The target is a 4Fe-4S Wbl-type domain-containing protein from Actinomycetes, and the binder is an antibody Fv. Every structure and every effect on binding described here comes from computer prediction, with nothing measured.

Target sequence: MRAPAKNPCGTCPYRTDVPAGVWHPEEYAKLPPFDRDTASQPPGLFLCHQQDQRVCAGWAGCHDMEESLGVRVAALTGVAEDVIEAVLDYVSPVPLFASGEEAARHGMSGVEEPPDPARKAIDNLTRKRQARLQREQDSDSTH

Starting design: VH: QVQLQQSRAELARPGASVKMSCKASGYTSTNNLIQWVKQRPGQALEWIGYIDLDDGETKNNQKFKDKATLTADKSSSTAYMQLSSLTSDDSAVYYCARKYRGRAYWGQGTTLTVSS VL: DIVLTQSPAILSVTPGDSVSLSCRASQSVDLYFHWYQQRSHESPRLLITYVWYAPSGIPSRFSGNGSGTDFTLNINSVETEDFGMYFCQQSLNGISTFGGGTKLEIK

The two are predicted to dock like this:
Amino acid sequence: MRAPAKNPCGTCPYRTDVPAGVWHPEEYAKLPPFDRDTASQPPGLFLCHQQDQRVCAGWAGCHDMEESLGVRVAALTGVAEDVIEAVLDYVSPVPLFASGEEAARHGMSGVEEPPDPARKAIDNLTRKRQARLQREQDSDSTH
Amino acid sequence: QVQLQQSRAELARPGASVKMSCKASGYTSTNNLIQWVKQRPGQALEWIGYIDLDDGETKNNQKFKDKATLTADKSSSTAYMQLSSLTSDDSAVYYCARKYRGRAYWGQGTTLTVSS
Amino acid sequence: DIVLTQSPAILSVTPGDSVSLSCRASQSVDLYFHWYQQRSHESPRLLITYVWYAPSGIPSRFSGNGSGTDFTLNINSVETEDFGMYFCQQSLNGISTFGGGTKLEIK
């Protein structure tokens, strides 16, 4: 488990400057539950879509992490203390939406007809996934 | 344009099996879940399950676990549903459907009539 | 199993009336909640997805709201083509169920 990056990633749905519609609707639907009171939140950390096992900086910056059920569970299940402290102390250097609901409404507004910057991001992510899957298939066949 | 073309109406006897198809066309996608839905005349929609056309992964309504078997042919973008041990309760219209980026696409339906 | 209960079962209205259709889930479905319209002898049509998002081509008189367990479909100024069946659907965790339906009929 890796601490949040200094900046939220370039496609982070929590950033106010990220184009709408980059992610599928079902991914945006995961954001509002983290706005709830602690006991009603999902019990996990929200991870970055682009960096493996890294806590999402936008998520950490959008919420009061001392009230995060996911952070409390992570502390009890062996996540390193320096990662937990980094999440608790995280402050975003860029503007974020006020809540996961606002972020989700913004993201959802572009899902059918993504604006040009979002279409470029979608195309790039699709090419990277296809290239990765092809390498995994070739690697498996050589084993 | 995304389209779902379903196979023709089926007539079957009790105890038989039928296999119907849903061919997807007009798209490329990394998330290709094909949903199957049952509707008896004048009744509500019932979710049967889905199949992922890319890797064949399925999820089924427990009610239909022993009734419906979902399969796929990735090369032809076709989903299949086999209904076994047919009874008159299986007489219905069966739809396939797909969601893509906030839109939904439905097949025209395949009518199954089970009569002795 | 998550049960969806739609009410009323039948709603008789005059064109131009504004109406609300209700769907209640037996447990929270978060935002994984959708509304479908089905006119006689037609395939279902998605009206609202993820509680409030209306796909393009859906008339602006349709709107959705709610959260968790209580969801509403609103039709502002019903038109003659709106008569038919309305179904709610939940899709939490990839397992789906439909409500029993509300029939919207002319008074």

Numbering runs sequentially along each chain, without an antibody numbering scheme. In the starting design, heavy Arg101 in CDR-H3 hydrogen-bonds to the backbone of target Gly21 and Val111, while heavy Arg103 forms salt bridges with target Glu112 and Glu113. Light CDR-L1 lies along the target's Glu26 to Arg36 stretch, and the aromatic residues of CDR-L2 reach from target Pro25 across to Met108 and Glu112.

Each mutant is compared with the reference, the best design up to that point.

Is light Tyr32 to Asn a help, a hindrance, or neither?

Result: A predicted help, and this mutant becomes the reference. The tyrosine, in CDR-L1, rests against target Glu26 and Ala29 and hydrogen-bonds to the Glu26 backbone, whereas asparagine only grazes Ala29. Light Asp30 gains contact with target Pro33, and heavy Arg103 loses its salt bridge to target Glu113. The smaller residue may let the loop settle differently, but the contacts offer no clear explanation.

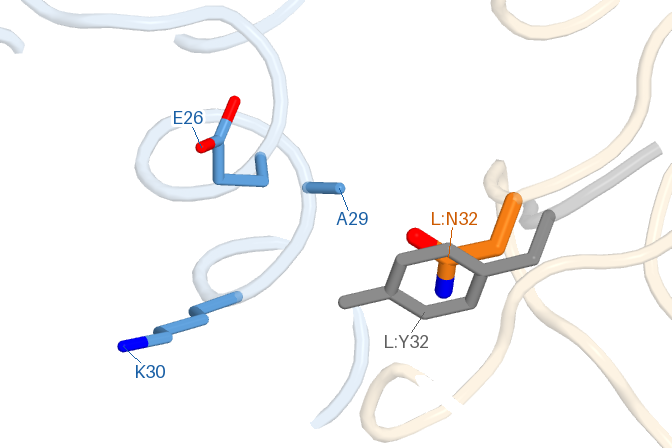
Light Tyr32 to Asn near target Glu26, Ala29 and Lys30, with the old side chain gray, the new one orange and target residues blue. Each close-up shows one of several predicted models, with close polar atoms joined by dashes; some don't hold up in repeat predictions, and the text doesn't count them.

Is binding impaired by heavy Arg101 to Tyr?

Result: Yes, severely, according to the prediction. Arginine lies against target Val111 and bonds to the backbone there and at Gly21. With tyrosine, no reliable binding pose emerges. A rigid ring probably cannot replace a long, flexible side chain that donates hydrogen bonds in several directions.

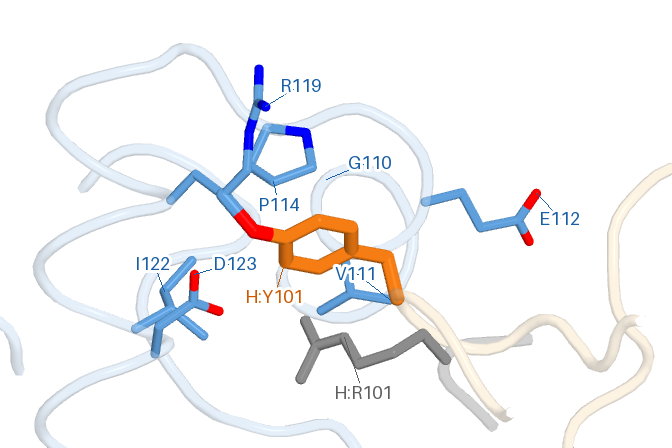
Heavy Arg101 to Tyr, with target residues including Gly110, Val111, Glu112 and Pro114.

How does light Tyr53 to Gly look for binding?

Result: Very poor; predicted binding deteriorates sharply. This CDR-L2 tyrosine covers target Met108, Val111 and Glu112 and hydrogen-bonds to the glutamate. Glycine leaves the complex without a dependable pose, plausibly because it offers neither the hydrophobic surface nor the hydroxyl.

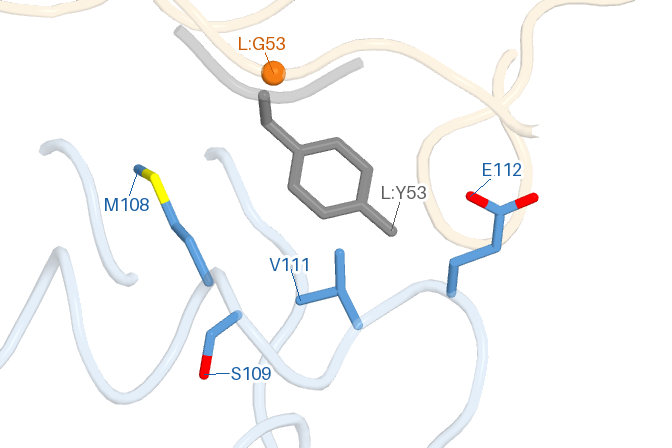
Light Tyr53 to Gly beside target Met108, Ser109, Val111 and Glu112.

Do heavy Asp54 to Trp and light Tyr50 to Val leave binding better or worse?

Result: Worse, as modelled. In CDR-H2, tryptophan keeps the aspartate's contact with target Leu133 but gives up its salt bridge to Arg129. In the reference, light Tyr50 spans target Pro25, Glu26, Ala29 and Met108 and bonds to the Glu26 backbone; valine reaches only Met108. Either loss could be responsible.

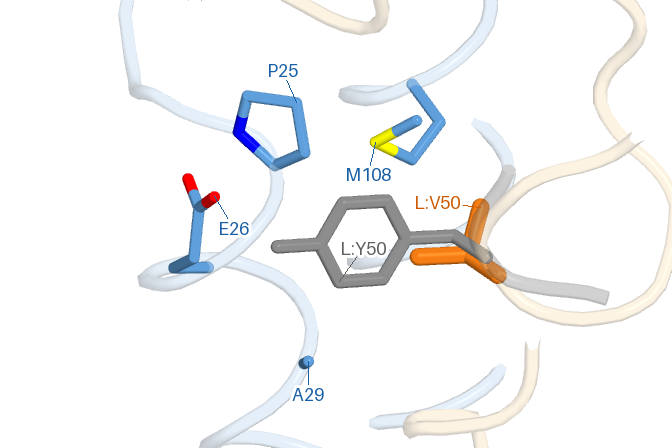
Light Tyr50 to Val with target Pro25, Glu26, Ala29 and Met108.

What is the verdict on heavy Arg101 to Leu together with light Tyr50 to Phe?

Result: A major hindrance to predicted binding, with no trustworthy pose. Leucine cannot make the arginine's hydrogen bonds to target Gly21 and Val111, and phenylalanine lacks the hydroxyl available for bonding to target Glu26. The earlier loss of Arg101 makes leucine a suspect, though the pair cannot be separated.

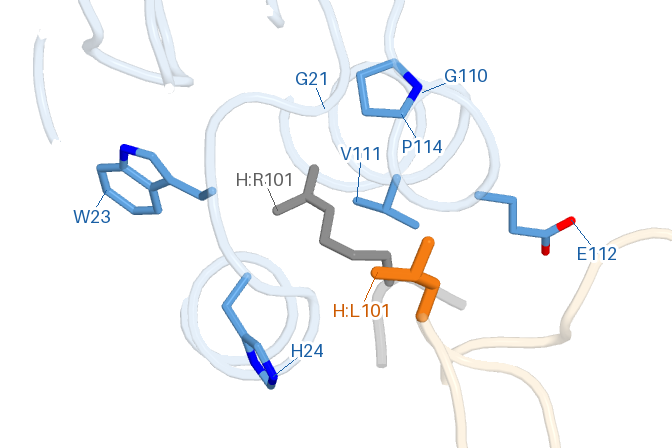
Heavy Arg101 to Leu among target residues including Gly21, Trp23, His24 and Val111.

Does binding suffer from light Asp30 to Pro?

Result: Yes, it is predicted to weaken. The aspartate sits against target Pro33 and forms a salt bridge with Arg36. Proline merely brushes these residues and Ala29, and has no charge to offer the arginine.

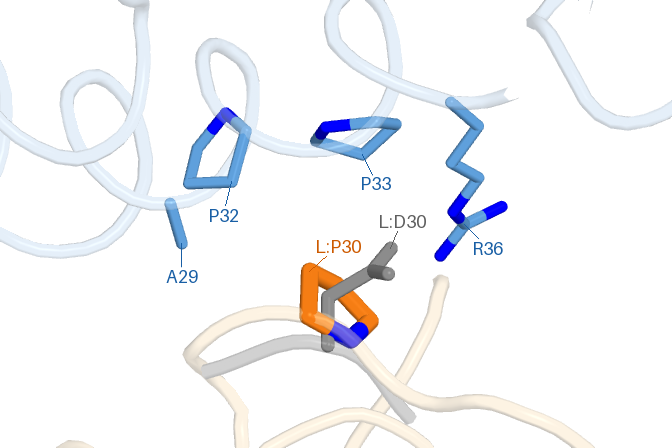
Light Asp30 to Pro near target Ala29, Pro32, Pro33 and Arg36.

How does light Asp30 to Gly fare?

Result: Poorly; computed binding declines. The salt bridge and the contact with target Pro33 give way to a faint touch on Arg36. Since flexible glycine and rigid proline both lose ground, the missing acidic side chain is a likelier cause than loop stiffness.

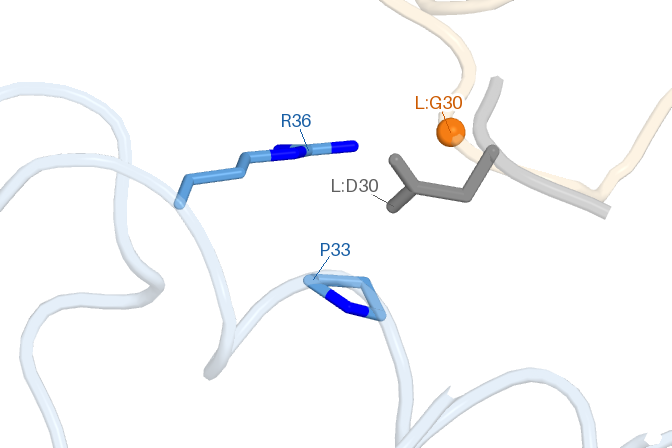
Light Asp30 to Gly with target Pro33 and Arg36.

Is binding better or worse with heavy Thr30 to Gln and heavy Asn31 to Tyr?

Result: Better in the prediction, so both CDR-H1 replacements join the reference. Threonine contacts target Thr126 and makes a backbone hydrogen bond to Arg129, while glutamine only skims Ile122, Leu125 and Thr126. Heavy Tyr31 lies against target His24, as the asparagine does. Its ring may suit the histidine better, but this mutant cannot assign the credit.

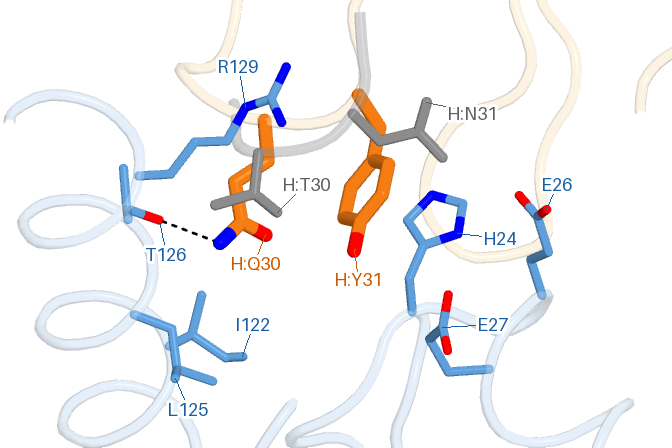
Heavy Thr30 to Gln and Asn31 to Tyr, with target residues including His24, Ile122, Thr126 and Arg129.

Does light Leu31 to Trp help, hinder, or do neither?

Result: It helps predicted binding and is carried forward. Leucine touches target Ala29 and Pro32. Tryptophan keeps those contacts and extends to Glu101, Ala104 and Arg105 on another target helix. The broad ring appears to bridge helical surfaces that leucine is too small to span.

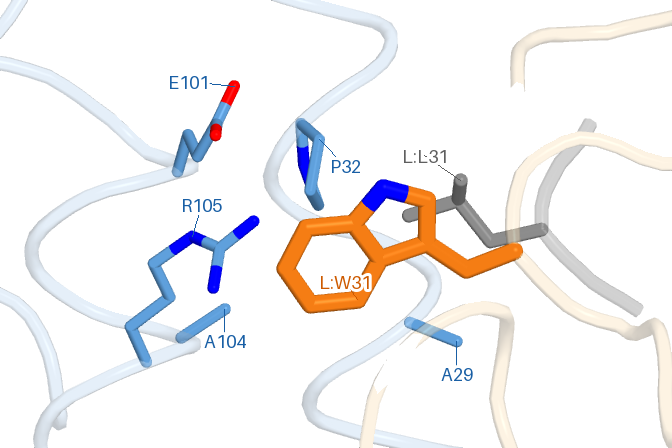
Light Leu31 to Trp with target Ala29, Pro32, Glu101, Ala104 and Arg105.

Is binding impaired by light Asp30 to Trp plus light Pro55 to Asp?

Result: Yes, heavily, and the prediction finds no convincing pose. Tryptophan removes the charge that pairs with target Arg36. Light Pro55, in CDR-L2, sits at the fringe of target Glu112, where an aspartate might be repelled. Either replacement could contribute.

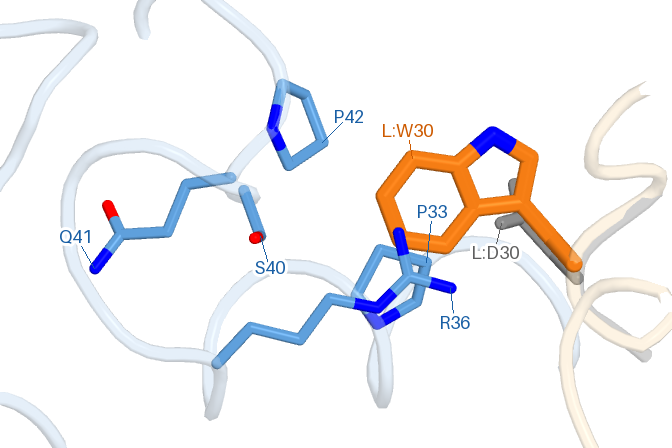
Light Asp30 to Trp, laid onto the earlier design's pose, with target Pro33, Arg36, Ser40, Gln41 and Pro42.

What is the outlook for light Tyr53 to Gly with light Pro55 to Glu?

Result: Bleak; modelled binding falls steeply and the pose is uncertain. The tyrosine's hold on target Met108, Val111 and Glu112 is removed, and an acid replaces the proline near Glu112. Glycine was already very damaging alone, so this says little about the glutamate.

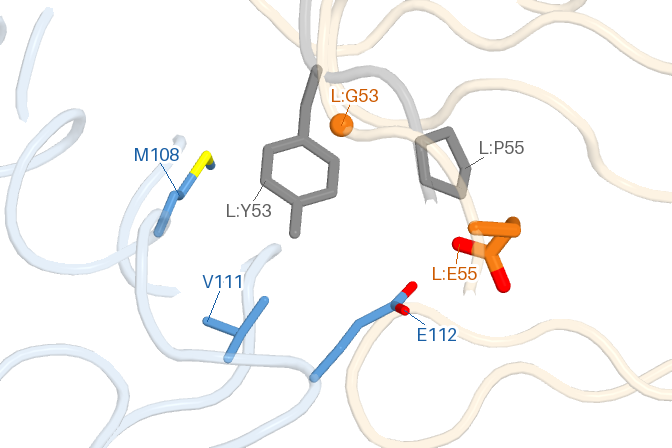
Light Tyr53 to Gly and Pro55 to Glu near target Met108, Val111 and Glu112.

Do heavy Tyr100 to Asn and heavy Gly102 to Val make for a better or worse binder?

Result: A much worse one, by prediction. In CDR-H3, the tyrosine's slight contact with target His24 disappears. Valine presses on target Pro25, Val111 and Glu112, where glycine only grazes the first two. Heavy Arg101 picks up contacts with target Trp23, His24 and Pro25, but light Tyr53 no longer rests on Glu112. The added bulk may displace neighbors, although Asn100 could also matter.

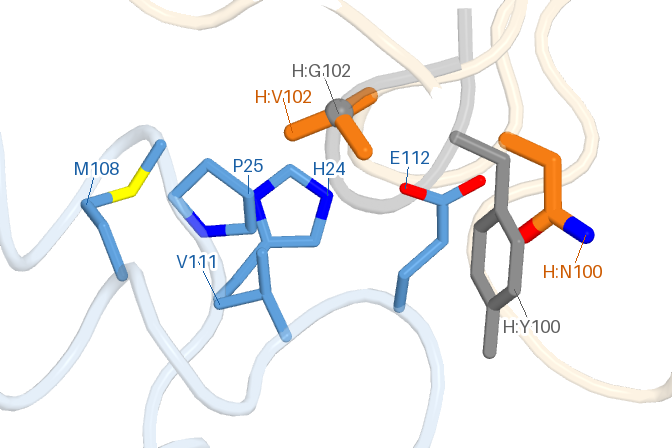
Heavy Tyr100 to Asn and Gly102 to Val with target His24, Pro25, Met108, Val111 and Glu112.

Is light Trp31 to Thr a help or a hindrance?

Result: A predicted hindrance. Of the tryptophan's contacts across the target helices, threonine retains only Pro32, and light Tyr50 also loses touch with target Met108. As with leucine, a smaller side chain seems to leave this site underfilled.

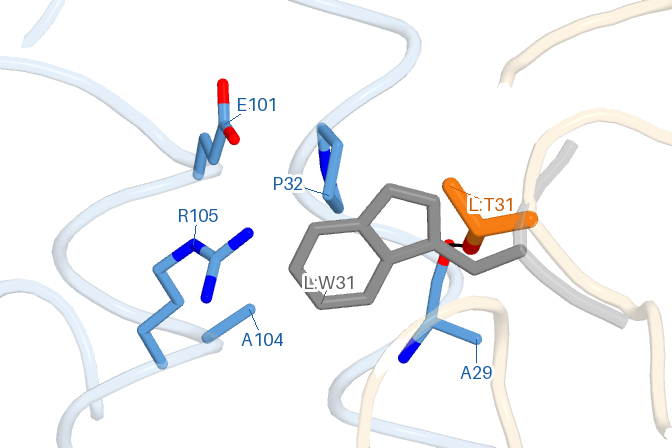
Light Trp31 to Thr with target Ala29, Pro32, Glu101, Ala104 and Arg105.

Does heavy Gly102 to Gln impair binding?

Result: Yes, greatly, as computed. Unlike glycine, glutamine lies firmly against target Val111 and Glu112, even hydrogen-bonding to the latter. However, heavy Arg101 trades its packing on target Val111 for His24 and Pro25, heavy Arg103 stops packing against Glu112, and light Tyr53 loses its hydrogen bond there. Together with the valine mutant, this suggests that a side chain here crowds out more useful interactions.

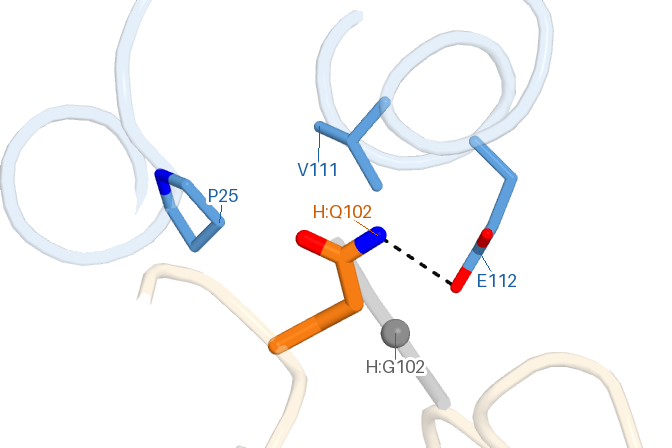
Heavy Gly102 to Gln beside target Pro25, Val111 and Glu112.

How does heavy Gln30 to Ala look?

Result: Unremarkable, with predicted binding about unchanged, so the reference stays. Glutamine rests on target Thr126 in the current reference, while alanine just brushes Thr126 and Arg129. The glutamine side chain seems dispensable, which hints that heavy Tyr31 drove the earlier paired gain.

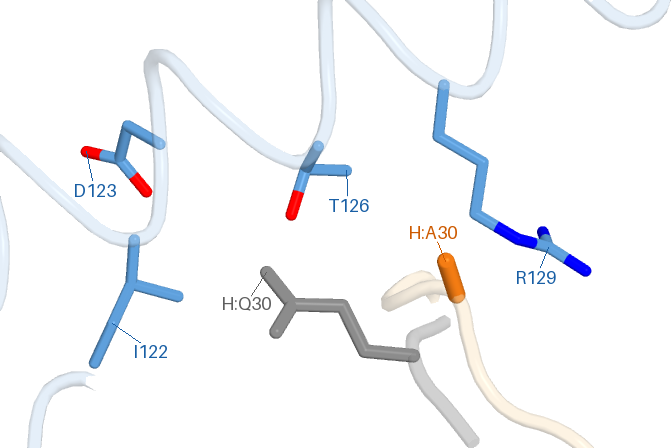
Heavy Gln30 to Ala near target Ile122, Asp123, Thr126 and Arg129.

The best design overall carries light Tyr32 to Asn, light Leu31 to Trp, heavy Thr30 to Gln and heavy Asn31 to Tyr. It is predicted to bind far better than the start, with a confidently modelled interface.

Final design: VH: QVQLQQSRAELARPGASVKMSCKASGYTSQYNLIQWVKQRPGQALEWIGYIDLDDGETKNNQKFKDKATLTADKSSSTAYMQLSSLTSDDSAVYYCARKYRGRAYWGQGTTLTVSS VL: DIVLTQSPAILSVTPGDSVSLSCRASQSVDWNFHWYQQRSHESPRLLITYVWYAPSGIPSRFSGNGSGTDFTLNINSVETEDFGMYFCQQSLNGISTFGGGTKLEIK

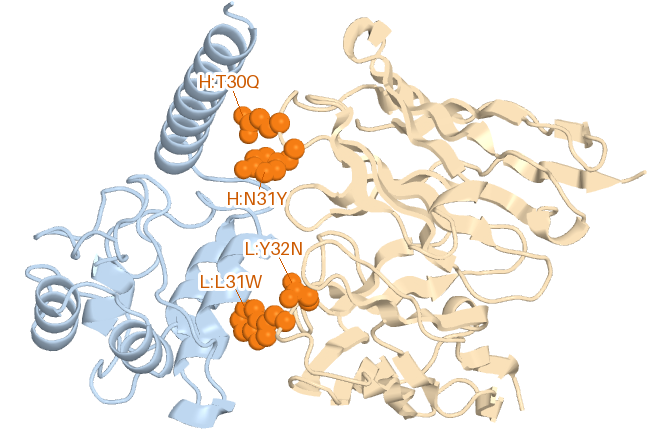
The final complex, with the target pale blue, the binder pale orange and side chains that differ from the start as orange spheres.

Against this target, the predictions favor arginine at heavy 101 to bond with the backbone of target Gly21 and Val111, and tyrosine at light 53 to cover target Met108 through Glu112. They favor a large aromatic at light 31 to bridge the helices, an acid at light 30 facing target Arg36, and asparagine over tyrosine at light 32. Heavy Tyr31, heavy Asp54 and light Tyr50 look worth keeping, though each was changed only in pairs, while heavy 30 appears tolerant.

The changes to avoid are stripping away those anchoring side chains and adding bulk at heavy Gly102, where new contacts come at the expense of the existing network around target Val111 and Glu112.